The target was an RNA polymerase sigma factor from Bacillales, possibly a single domain of it.

Target sequence: MKVVGNIDIEHLYTLYHKDIYQFSLYFTNSTQDAEDITHDTFMKALKSMNTLHDHSRAKYWLLSIARHTAIDHIRKKKFSRLLPEFFETLKSKEASLDEQVILKEKWEEIQQVLLKVKPHYRSLVILRGINEFNIKETASILGCTELKVRVDFHRAIKQLKKHLSKEEGAVLNYEQERRFNSGD

Starting minibinder: MFKKILKIFFKIAKNGDVKEARKALYKLMEKISGKKLTPEEREKVDEMFKLFRLLYLIVEGKKE

All structures and effects below were computed from models of the interface, not measured in experiments.

## Variant 1: E64->Q

E64 ended the binder chain, and its partners were unknown because the starting design could not be placed reliably on the target. E64->Q left predicted binding about flat against the running best, which remained the starting design. Removing the side chain's charge did not settle the placement.

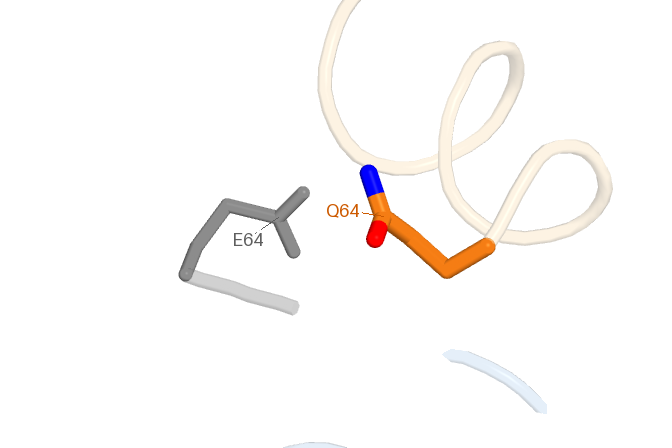
E64->Q, with the old binder overlaid on the new pose, the old side chain gray and the new one orange; target residues, blue elsewhere, are too distant to appear. Only one of the repeated predictions is pictured each time, with dashes for its possible hydrogen bonds; some don't hold up in repeat predictions, and the text doesn't count them.

## Variant 2: L54->Y

L54 sat in the binder's helix 3, with no assignable partners. Against the running best, the L54->Y variant was predicted to bind more weakly. Its position was also uncertain, so no contact explained the cost of the larger, more polar side chain.

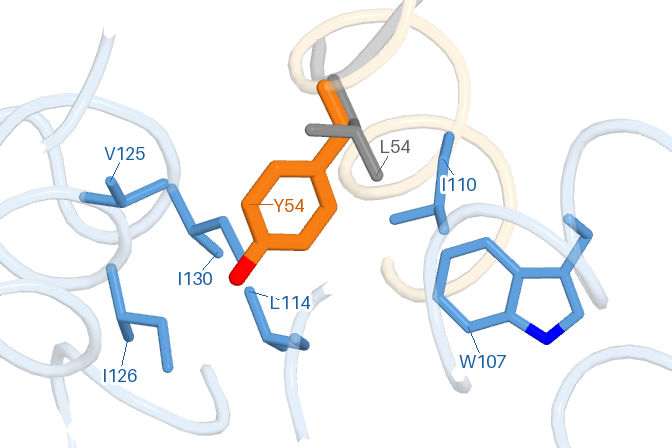
L54->Y, with the old binder overlaid on the new pose, near target W107, I110, V125 and I130.

## Variant 3: M29->I

M29 lay in the binder's helix 2, its contacts likewise unknown. The M29->I variant was expected to bind about as tightly as the running best and was not kept. Trading one hydrophobic side chain for another left the binding mode unresolved.

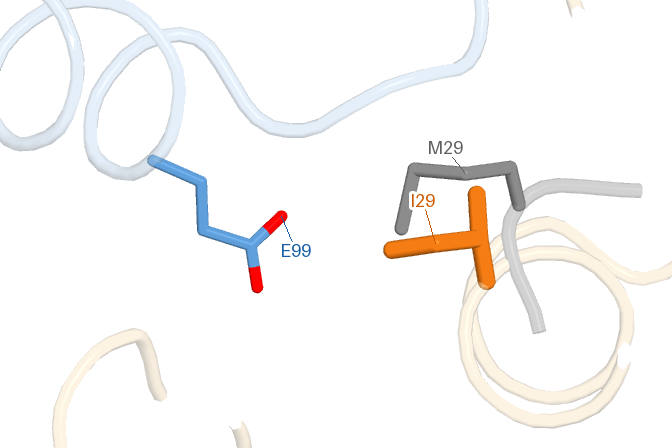
M29->I, shown with target E99.

## Variant 4: K7->R, K44->F, F49->T, K50->A

These swaps changed binder K7 in helix 1 and K44, F49 and K50 in helix 3, none with known partners. The variant showed reduced predicted binding. It had no dependable placement, and no single swap could be blamed.

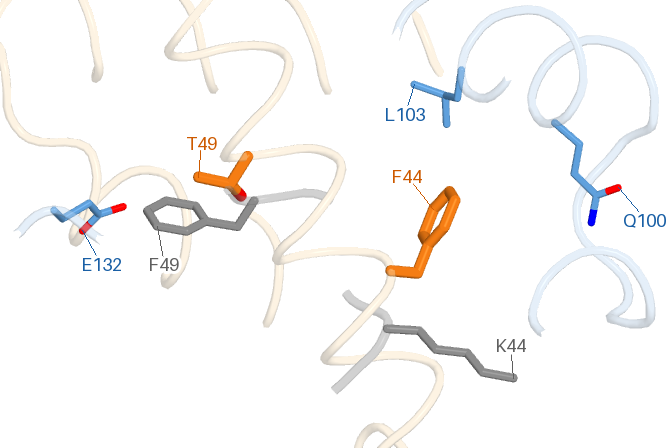
K44->F and F49->T, with target Q100, L103 and E132.

## Variant 5: L55->I

L55 was another helix 3 residue without defined contacts. L55->I on the binder left computed binding roughly level with the running best and was not carried forward. The swap only moved a branch in the side chain, and the placement stayed uncertain.

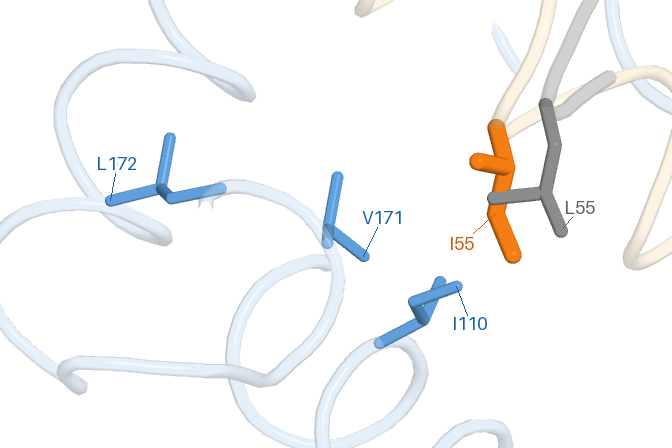
L55->I, with target I110, V171 and L172.

## Variant 6: M48->F, F49->N

Binder M48 and F49 were neighbours in helix 3, their partners undetermined. Versus the running best, the double variant was modelled as a weaker binder, again without a clear pose. Like variant 4, it removed the ring at position 49, a possible shared cause that neither variant isolated.

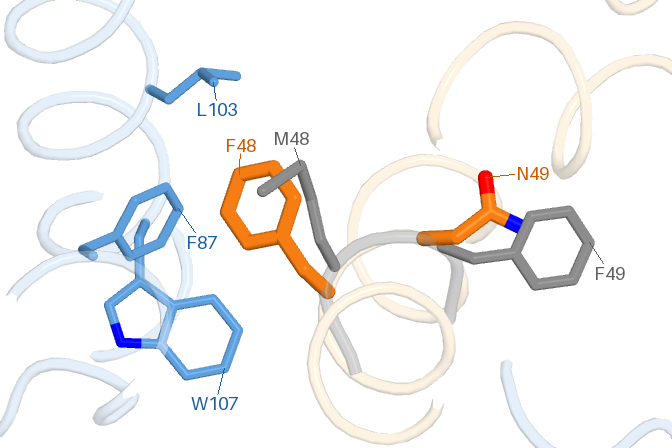
M48->F and F49->N, with the old binder overlaid on the new pose, near target F87, L103 and W107.

## Variant 7: I58->M, E64->N

Neither I58 in the binder's helix 3 nor the terminal E64 had established contacts. This variant was predicted to bind about as tightly as the running best. It did take a definite position, with M58 against target L160, K161 and L164, while N64 found no lasting partner. Methionine plausibly suited that largely hydrophobic patch, but neither swap was kept.

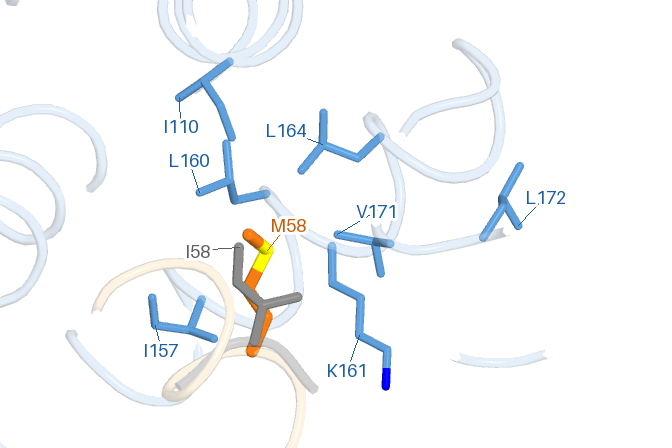
I58->M, with target residues including I157, L160, K161 and L164.

## Variant 8: K7->N, V59->I

Binder K7 in helix 1 and V59 in helix 3 had no known partners in the starting design. The variant showed essentially unchanged predicted binding. N7 rested against target R178, and I59 against V171, Y174 and E175. These contacts brought no evident advantage, so the starting design remained the running best.

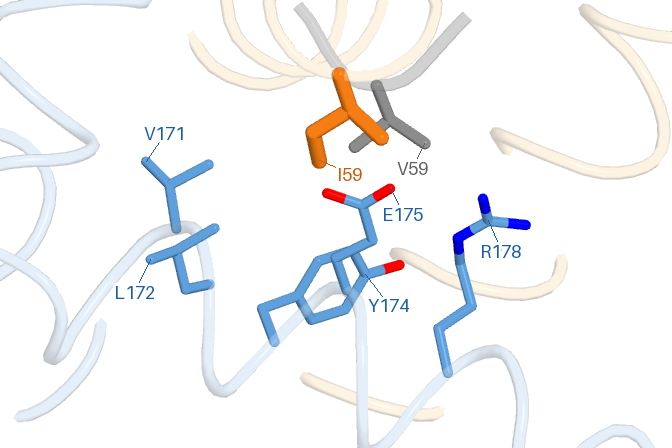
V59->I, with target V171, L172, Y174, E175 and R178.

## Variant 9: F49->Y

F49 in helix 3, its contacts still undefined, was swapped alone. F49->Y on the binder moved predicted binding up, and the variant became the running best. Y49 lay against target E132 and hydrogen-bonded to it. Tyrosine kept the ring and added a hydroxyl suited to a carboxylate, which probably helped anchor the helix.

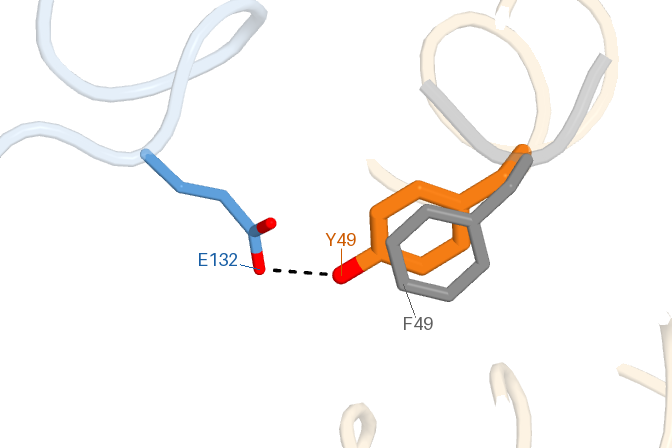
F49->Y, with target E132.

## Variant 10: M1->E, I58->Y

At the binder's N-terminus, M1 grazed target E99, while I58 in helix 3 lay against target L160 and K161. Compared with the running best, the variant was predicted to bind far more weakly, and it could no longer be placed reliably. E1 may have repelled target E99, or tyrosine may have crowded a patch that had accepted flexible methionine. The two effects were not separated.

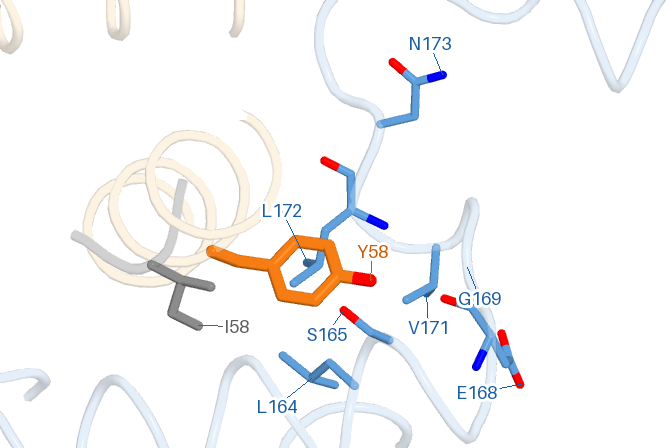
I58->Y, overlaid on the earlier design's pose, near target L164, E168, V171 and L172.

## Variant 11: F10->S

F10 in the binder's helix 1 leaned on target Y174. The F10->S variant was expected to bind less tightly than the running best. Its placement became uncertain, probably because small, polar serine could not replace the contact between two aromatic rings.

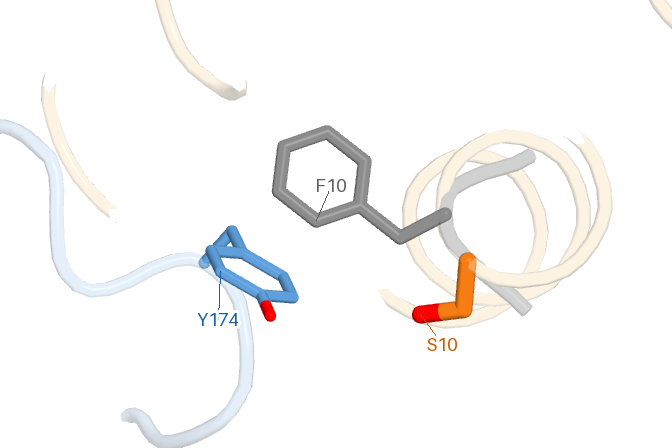
F10->S, overlaid on the earlier design's pose, with target Y174.

## Variant 12: L6->Q, L51->Y

Binder L6 in helix 1 touched target Y174, and L51 in helix 3 sat among target L103, K106 and W107. The variant showed improved predicted binding, and both swaps joined Y49 in the running best. Q6 still met Y174, while Y51 kept leucine's partners and also reached target I110. Fuller coverage of this mostly hydrophobic surface was a likely reason, although neither swap was tried alone.

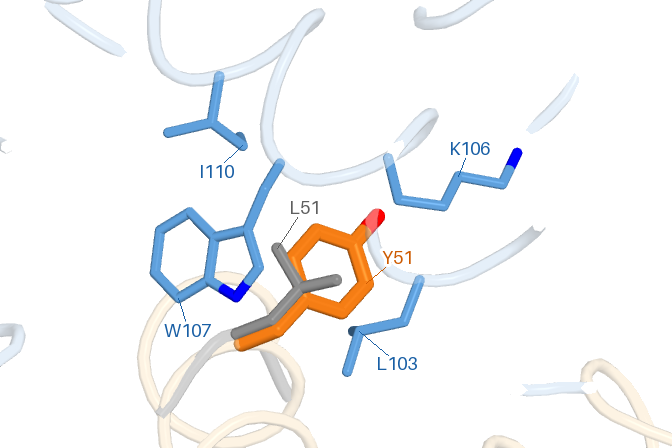
L51->Y, with target L103, K106, W107 and I110.

## Variant 13: V18->K

V18 in helix 2 had no consistent contact with the target. V18->K on the binder sent predicted binding down against the running best. K18 only brushed target E132, and the salt bridge from binder K3 to target E177 disappeared. An unfavourable approach of binder K14 to target R178 went too, but apparently this relief and the faint new contact did not offset the loss.

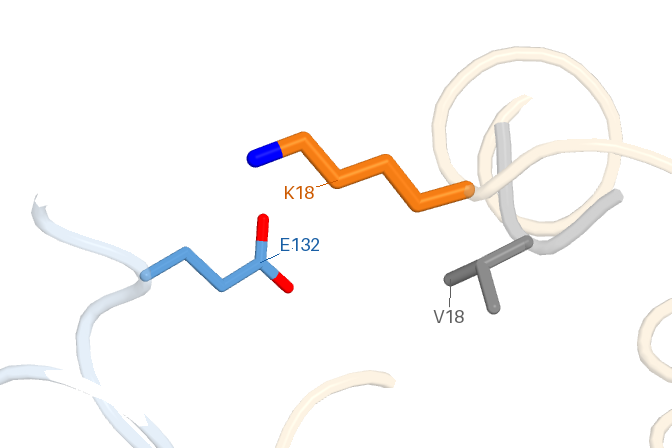
V18->K, with target E132.

## Variant 14: V18->K, A21->R, R53->Y, K63->Y

Binder V18 and A21 in helix 2 and K63 in the tail lacked regular partners. R53 in helix 3 lay against target E132, formed a salt bridge with it, and hydrogen-bonded to the backbone of target R128 and G129. Versus the running best, this variant was predicted to bind more tightly, and all four swaps were kept.

R21 now supplied the salt bridge to E132. K18 and Y53 both touched E132, and K18 hydrogen-bonded to the backbone of target N131. Y63 settled against target F153, H154 and I157, with a hydrogen bond to H154. These gains probably outweighed the bonds lost with R53. Since V18->K had hurt alone, it either worked differently among these neighbours or was carried by the other swaps.

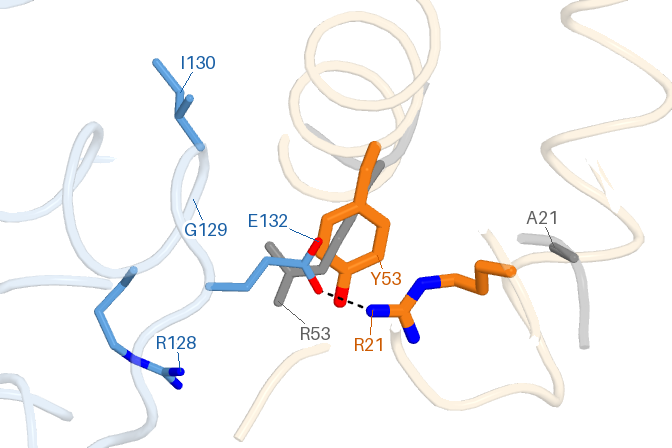
R53->Y and A21->R, with target R128, G129, I130 and E132.

## Variant 15: I5->N, E64->I

Binder I5 in helix 1 made glancing contact with target E99, and the backbone of E64 hydrogen-bonded to target R128. The variant was computed to bind far less tightly than the running best. N5 had no stable partner, and I64 only skimmed R128, without the hydrogen bond. Polar replacements at position 64 had been tolerated in the starting design, so a hydrophobic one may have unsettled the tail. Asparagine could equally have weakened helix 1.

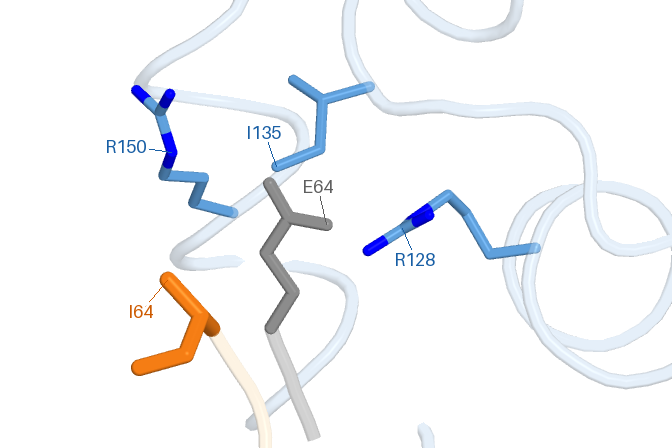
E64->I, with target R128, I135 and R150.

## Variant 16: K44->F, L57->F

In the binder's helix 3, K44 rested on target Q100 and L57 on target G129. The variant showed greatly reduced predicted binding. F44 met target E99, Q100 and L103, F57 met G129 and F153, and the binder shifted. Its Q6 gained hydrogen bonds to target E177 and N181, and its F10 reached N181, but its L55 left target V171. The added bulk may have forced a poorer overall fit despite the new contacts.

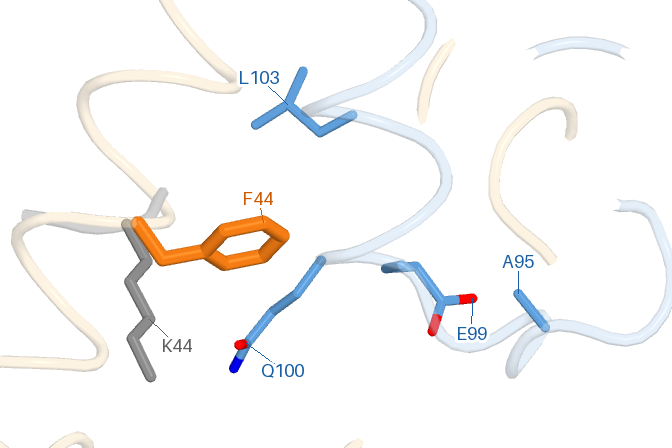
K44->F, with target A95, E99, Q100 and L103.

## Variant 17: E47->D, K50->F, L57->Q, E64->M

In helix 3, binder E47 hydrogen-bonded to target Y26 and, through its backbone, to W107, while K50 and L57 touched target I130 and G129 respectively. The terminal E64 made its backbone bond to target R128. Together, these swaps sent predicted binding far below the running best, and no reliable placement remained. Shorter aspartate might have missed Y26, and glutamine might have suited leucine's site poorly, but no cause was isolated.

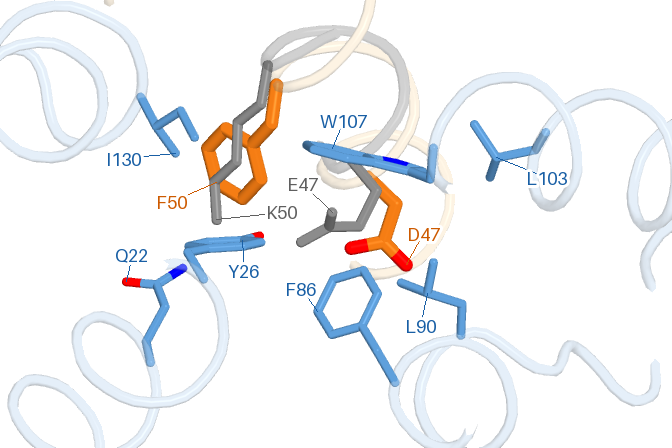
K50->F and E47->D, with target residues including Q22, Y26, W107 and I130.

## What the predictions favored

Variant 14 was the best design overall, with a confidently modelled interface and far better predicted binding than the start. It carried L6->Q, V18->K, A21->R, F49->Y, L51->Y, R53->Y and K63->Y.

Final sequence: MFKKIQKIFFKIAKNGDKKERRKALYKLMEKISGKKLTPEEREKVDEMYKYFYLLYLIVEGKYE

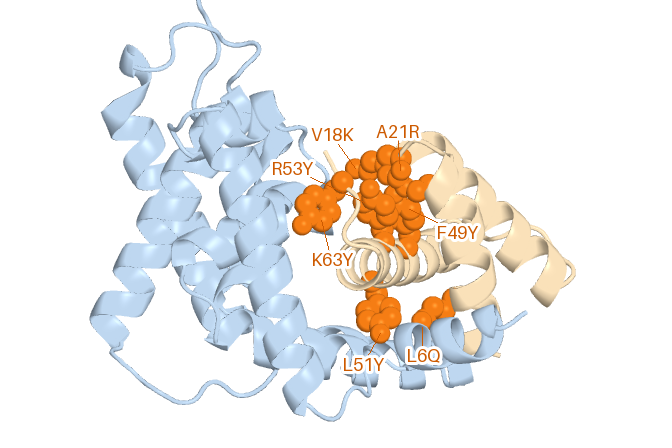
The final complex, with the target pale blue, the binder pale orange and side chains that differ from the start as orange spheres.

The predictions favored a binder whose helix 3 laid hydrophobic side chains across the target's helices. Binder Y51 covered target L103, K106, W107 and I110 with a large ring. Aliphatic L54, L55, L57 and I58 met the surface that included target V125, G129, L160 and V171. Aromatic residues extended the interface, with binder F10 on target Y174 and binder Y63 at target F153 and H154.

They also favored hydrogen-bond donors and positive charge around target E132. Binder Y49 was the only gain traced to a single swap, while K18, R21 and Y53 arrived as part of a group. Other polar links in the final model joined binder K3, E47, E60 and E64 to target E177, Y26, R178 and R128 respectively.

The predictions argued against serine at binder position 10, tyrosine at 54 and lysine at 18 on its own. Less certainly, because the swaps came in groups, they disfavored losing the ring at 49, adding rings at 44, 57 or 58, and placing a hydrophobic residue at 64.